# Nanobody replacements against a CheW-like domain

The surface covered on this target, a CheW-like domain-containing protein from Clostridia, consists mostly of strands, with a short helical stretch and some loops. It mixes aliphatic, aromatic and charged side chains.

Target sequence: MQELLNHQYIVFQILDEKYALKILDIYEIIKLQKITTVSNTKGFLEGVINLRGKIVPIVNVHKRFGIPSYKISKSTRIVVVKPRDEMIGIIVDGVNQVVKFKDVQPSLDIVSGIEGTYFEGMGVTSEGVVNIMNIDKVLYEE

Starting nanobody (VHH): DVQLQESGGGLVQAGGSLRLSCAASGSTFGVRLDGWWRQAPGKEREFVARIFSDGLTLLADSVKGRFTISIDSAENTLALQMNRLKPEDTAVYYCFAKGDRAYWGQGTQVTVSS

All structures and outcomes here are computed rather than measured, each effect reflecting how a predicted interface is rated. Numbering runs sequentially along each chain and follows no antibody scheme. Every replacement is in the binder, and each mutant is built on and compared with the reference, the best design so far. The first reference is the starting nanobody, which has no reliable placement on the target.

## Phe52→Tyr

Q: What does adding a hydroxyl to this CDR2 ring do?

A: Phe52→Tyr underperforms in silico and is dropped. Neither version is placed reliably, so contacts cannot explain the difference.

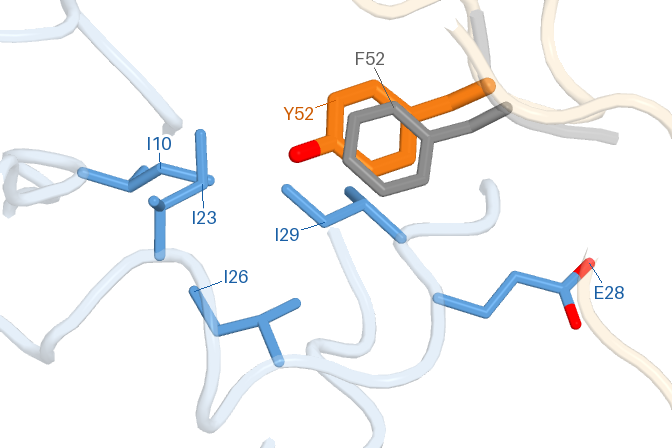
Phe52→Tyr near target Ile26, Glu28 and Ile29, with the old side chain gray, the new one orange and target residues blue. Dashes in these pictures mark polar contacts in a single prediction; the text follows the consensus of the predictions, so the two can differ.

## Ser53→Lys

Q: How does a long, positive side chain fare next door?

A: Ser53→Lys is predicted to be deleterious, so serine stays. Lysine adds both bulk and charge, but with the binding mode uncertain, neither can be blamed.

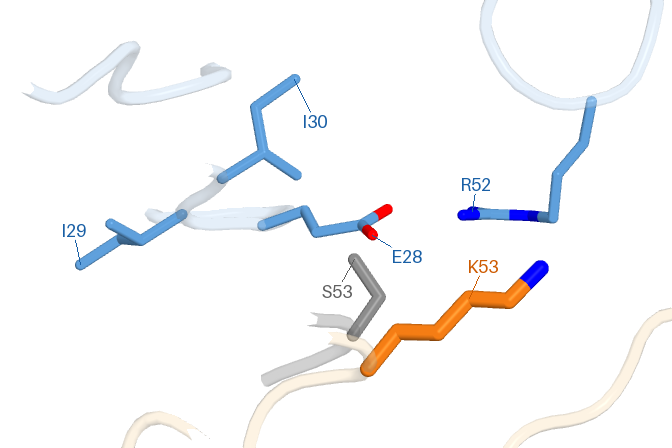
Ser53→Lys with target Glu28, Ile29, Ile30 and Arg52.

## Asp54→Ser

Q: What happens when CDR2 gives up a negative charge?

A: Asp54→Ser is predicted to be roughly neutral, and the reference stands. The binder still lacks a settled position.

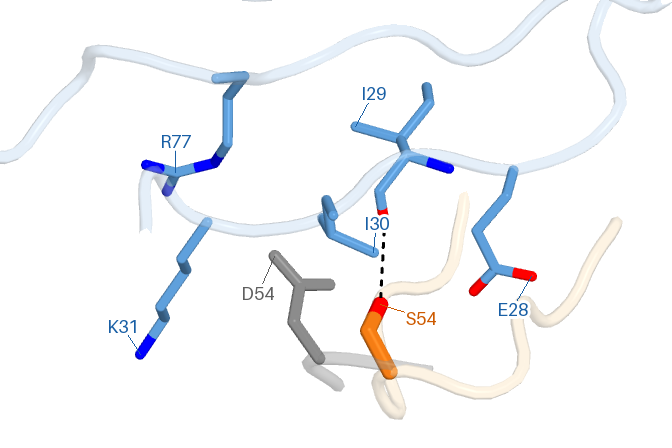
Asp54→Ser with target Ile30, Lys31 and Arg77.

## Asp54→Ala

Q: And with alanine at that position?

A: With Asp54→Ala, predicted affinity decreases, and aspartate stays. Since serine is tolerated, a polar group may be preferred here, though no dependable structure supports that inference.

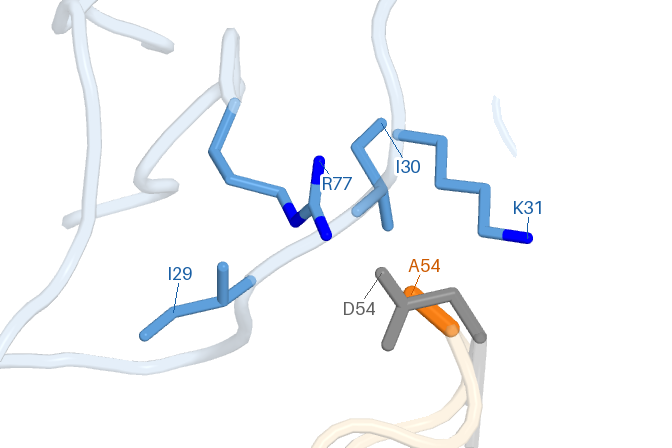
Asp54→Ala with target Ile29, Ile30, Lys31 and Arg77.

## Phe52→Arg

Q: What comes of trading the CDR2 ring for a positive charge?

A: Phe52→Arg underperforms in silico. Placement remains uncertain, and phenylalanine is kept over both of its more polar alternatives.

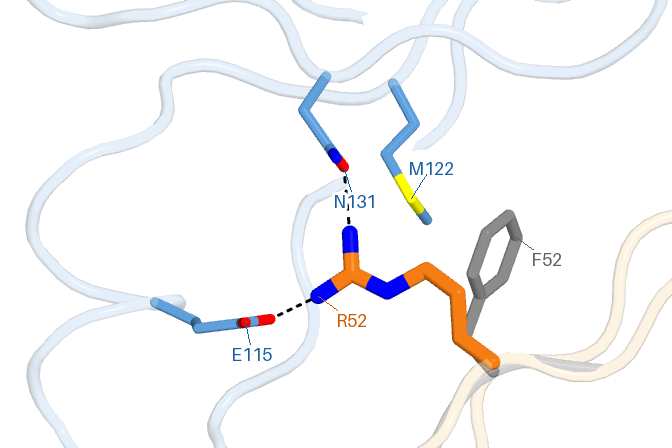
Phe52→Arg, with the old binder laid onto the new pose, near target Glu115, Met122 and Asn131.

## Arg50→Val

Q: How does a small hydrophobic residue compare with arginine at the start of CDR2?

A: The modelled interface improves with Arg50→Val, and this mutant becomes the reference. The binder now takes a defined position, although Val50 only grazes target Ile23. So slight a contact does not itself explain the gain.

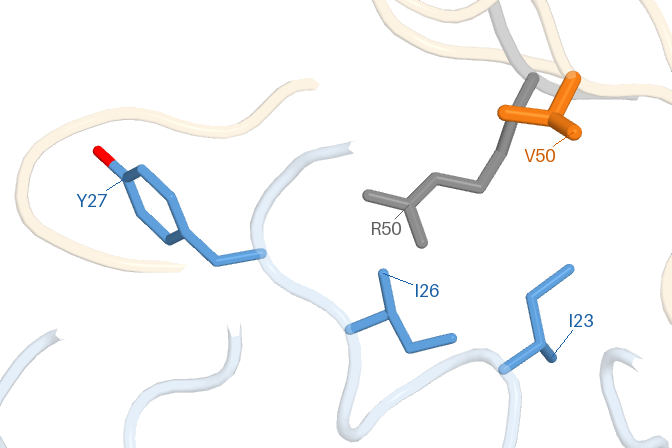
Arg50→Val with target Ile23, Ile26 and Tyr27.

## Asp54→Glu/Lys98→Tyr/Ala102→Asp

Q: What if a longer acid in CDR2 accompanies a ring and an extra acid in CDR3?

A: Asp54→Glu/Lys98→Tyr/Ala102→Asp is predicted to be deleterious and is discarded. In the reference, binder Asp54 rests against target Ile30 and Lys31 and forms a salt bridge with target Arg77. Binder Lys98 hydrogen-bonds to the backbone of target Ile26 and lies against target Tyr27, while binder Ala102 makes no lasting contact. The mutant loses its defined placement. Removing the lysine's hydrogen bond could contribute, but the replacements cannot be separated.

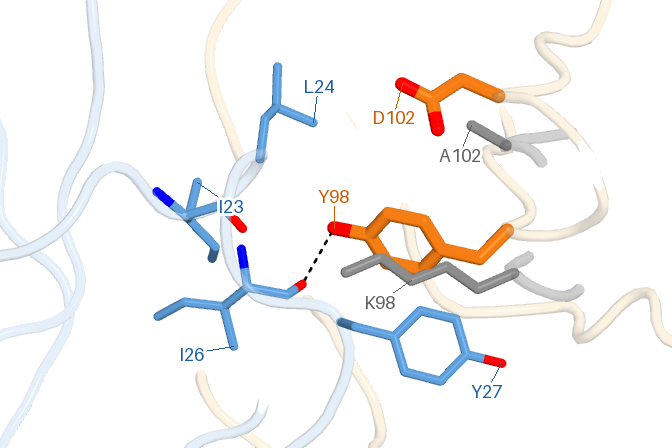
Lys98→Tyr/Ala102→Asp with target Ile23, Leu24, Ile26 and Tyr27.

## Gly99→Ile

Q: What does a branched side chain do in place of a CDR3 glycine?

A: Predicted affinity increases greatly with Gly99→Ile, which is carried forward. Both residues merely brush target Tyr27, and the contact changes lie elsewhere. Binder Val31 now meets target Arg52. Binder Arg32 exchanges a hydrogen bond to the backbone of target Tyr27 for a salt bridge with target Glu28, while approaching the like charge of target Arg52. Binder Trp37 loses its packing against target Ile23, and binder Ser53 its hydrogen bond to target Glu28. Isoleucine restricts the backbone far more than glycine, so the benefit may come from loop shape.

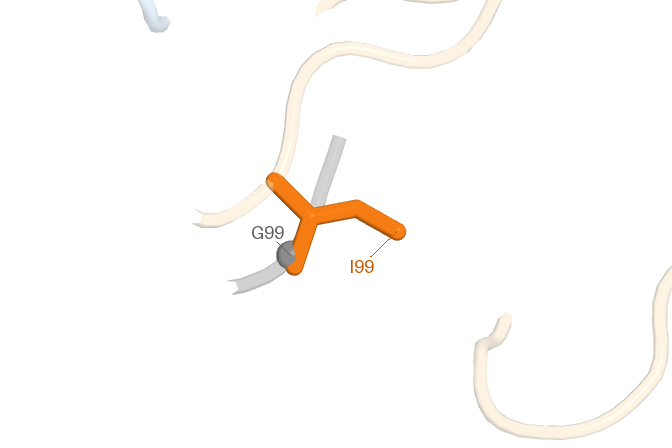
Gly99→Ile, with no target residue near enough to draw.

## Lys98→Gln

Q: How does a neutral amide compare with this CDR3 lysine?

A: The modelled interface deteriorates with Lys98→Gln, so lysine stays. Glutamine keeps the hydrogen bond to the backbone of target Leu24 and the contact with target Tyr27, and it bonds to the backbone of target Ile26, a residue lysine only leans on. Binder Arg32 and Ile99 also gain contacts with target Tyr27. However, binder Leu33 and Asp100 lose their backbone hydrogen bonds to that tyrosine, and binder Arg32 loses its salt bridge. These losses may outweigh the gains.

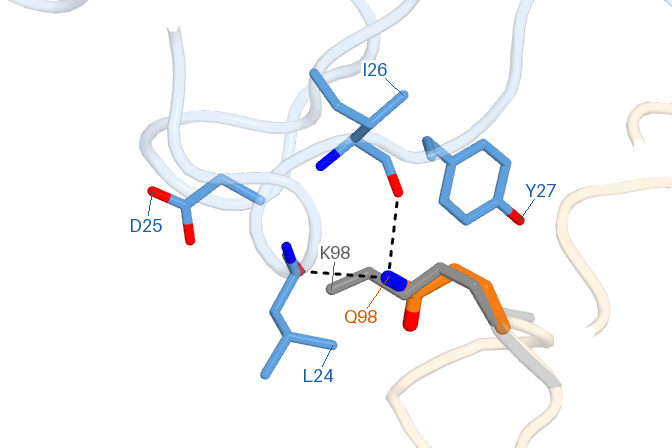
Lys98→Gln with target Leu24, Asp25, Ile26 and Tyr27.

## Val50→Arg/Asp54→Glu/Leu59→Arg

Q: What happens when Arg50 returns alongside a longer acid and another arginine?

A: Val50→Arg/Asp54→Glu/Leu59→Arg outperforms the reference in silico and succeeds it. Where binder Val50 sits against target Ile23, arginine donates hydrogen bonds to the backbone of target Ile23 and Ile26. Binder Glu54 gives up aspartate's salt bridge with target Arg77, but touches target Ile30 and bonds to the backbone of target Lys31. Binder Arg59 just reaches target Val98, whereas leucine has no steady partner.

Elsewhere, binder Trp37 regains target Ile23 and binder Phe52 settles against target Ile26 and Glu28, while CDR1 residues Val31, Arg32 and Leu33 lose contacts. The interface seems to shift toward CDR2. No single replacement earns the credit, but arginine is evidently acceptable at position 50 in this setting.

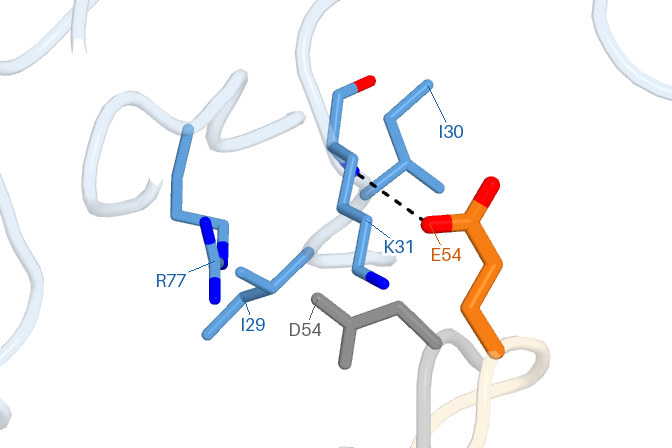
Asp54→Glu with target Ile29, Ile30, Lys31 and Arg77.

## Leu33→Pro/Lys98→Gln/Ala102→Pro

Q: How does Gln98 fare together with prolines in CDR1 and CDR3?

A: Leu33→Pro/Lys98→Gln/Ala102→Pro is predicted to be beneficial and becomes the reference. Binder positions 33 and 102 make no persistent target contact before or after. Like lysine, binder Gln98 bonds to the backbone of target Leu24 and lies against target Tyr27, though it loses contact with target Asp25. Binder Arg32 sheds both its salt bridge with target Glu28 and its potentially repulsive approach to target Arg52.

The prolines may stiffen the loops, but the contacts do not settle the cause. Glutamine alone is unfavorable in an earlier reference, so it cannot be assumed to help here.

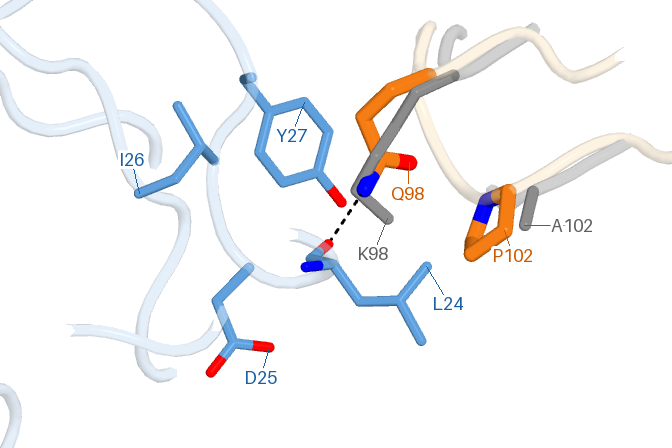
Lys98→Gln/Ala102→Pro with target Leu24, Asp25, Ile26 and Tyr27.

## Phe52→Arg/Gln98→Asn/Asp100→Tyr

Q: What follows from arginine in CDR2, plus a shorter amide and a ring in CDR3?

A: Predicted affinity decreases sharply with Phe52→Arg/Gln98→Asn/Asp100→Tyr, and the reference is retained. There, binder Phe52 covers target Ile26, Glu28 and Ile29, binder Gln98 engages target Leu24 and Tyr27, and the backbone of binder Asp100 bonds to target Tyr27 and Lys82. The mutant cannot be placed with confidence. A charge probably suits the isoleucines poorly, consistent with Phe52→Arg alone, but the other replacements may also matter.

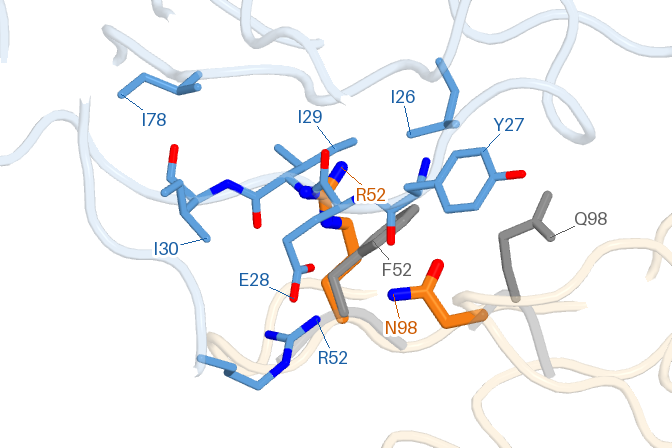
Phe52→Arg/Gln98→Asn, laid onto the reference pose, with target Ile26, Tyr27, Glu28 and Ile29.

## Ser53→Arg/Leu56→Asn/Asp100→Phe

Q: What about a more polar CDR2 and a more hydrophobic CDR3?

A: Ser53→Arg/Leu56→Asn/Asp100→Phe underperforms by a wide margin in silico and is set aside. In the reference, binder Ser53 bonds to target Glu28 through both backbone and side chain, binder Leu56 rests on target Ile29, and binder Asp100 makes its backbone hydrogen bonds. No clear binding mode survives. Arginine may crowd a site suited to serine, and asparagine may match isoleucine poorly, though neither effect is isolated.

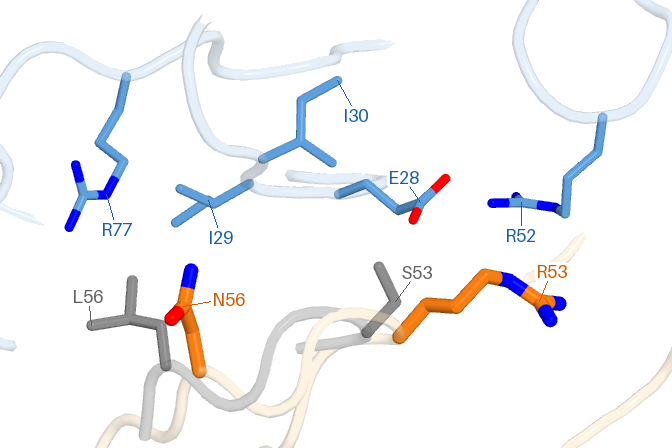
Ser53→Arg/Leu56→Asn with target Glu28, Ile29 and Ile30.

## Gln98→Leu

Q: How does a nonpolar side chain of similar size behave at position 98?

A: With Gln98→Leu the modelled interface deteriorates, so glutamine remains. Leucine still contacts target Tyr27, but its side chain cannot hydrogen-bond to the backbone of target Leu24. Binder Asp100 also loses its bond to target Lys82, while binder Leu58 gains contact with target Val95. The added packing apparently fails to offset the lost hydrogen bonds.

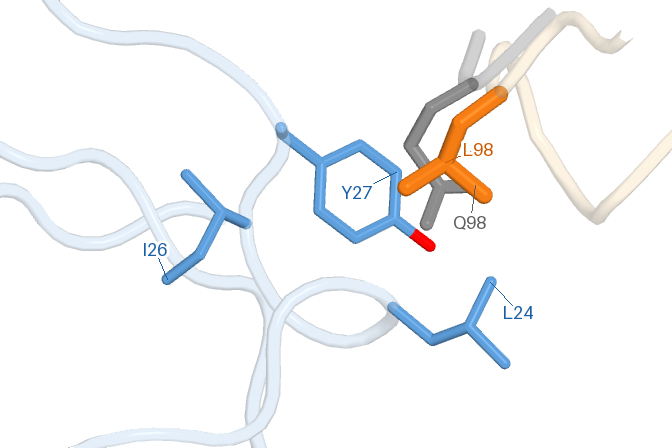
Gln98→Leu with target Leu24, Ile26 and Tyr27.

## Arg50→Gly/Leu56→Arg/Arg101→Lys

Q: What results from relocating an arginine within CDR2 and exchanging basic residues in CDR3?

A: Arg50→Gly/Leu56→Arg/Arg101→Lys is predicted to be strongly deleterious and is not kept. The binder's position becomes uncertain. Glycine cannot reproduce arginine's bonds to the backbone of target Ile23 and Ile26, and binder Arg56 puts a charge where leucine meets target Ile29. Binder Arg101 only skims target Tyr27 in the reference, so the CDR2 replacements seem the likelier causes.

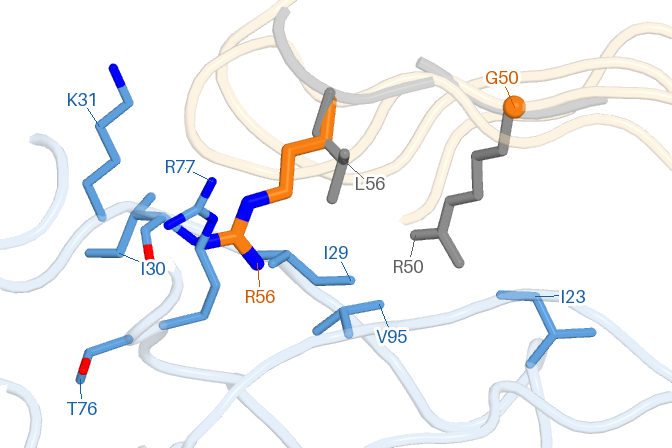
Arg50→Gly/Leu56→Arg, laid onto the reference pose, with target Ile23, Ile29 and Arg77.

## Leu33→Pro/Asp54→Glu/Leu59→Arg/Lys98→Gln/Gly99→Ile/Ala102→Pro

The best design overall carries these replacements. It far outperforms the starting nanobody in silico, and its interface is predicted with confidence.

Final sequence: DVQLQESGGGLVQAGGSLRLSCAASGSTFGVRPDGWWRQAPGKEREFVARIFSEGLTLRADSVKGRFTISIDSAENTLALQMNRLKPEDTAVYYCFAQIDRPYWGQGTQVTVSS

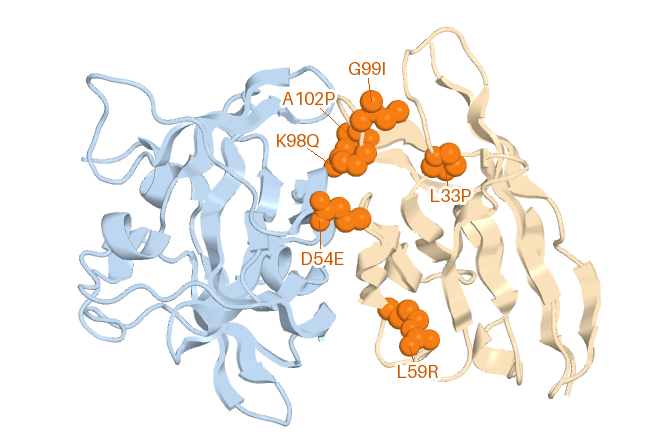
The final complex, with the target pale blue, the binder pale orange and side chains that differ from the start as orange spheres.

The predictions favor a binder that covers the target's hydrophobic side chains with aromatic and aliphatic ones. Binder Trp37, Phe47, Phe96 and Trp104, mostly framework residues and never varied here, gather around target Ile23 and Leu24. Binder Phe52 and Leu56 together cover target Ile26 and Ile29, and binder Leu58 meets target Ile10 and Val98.

They also favor hydrogen bonds to the target's backbone, supplied by long polar side chains at binder Arg50, Glu54 and Gln98, where lysine also serves. A small serine at binder position 53 engages target Glu28, and the backbone of binder Asp100 holds target Tyr27 and Lys82. Isoleucine is strongly preferred to glycine at binder position 99 despite little direct contact.

On this computed evidence, avoid tyrosine or arginine at binder position 52, long basic residues at 53 and leucine at 98. Polar residues at 56, rings at 100 and glycine at 50 are also suspect, though they appear only alongside other replacements.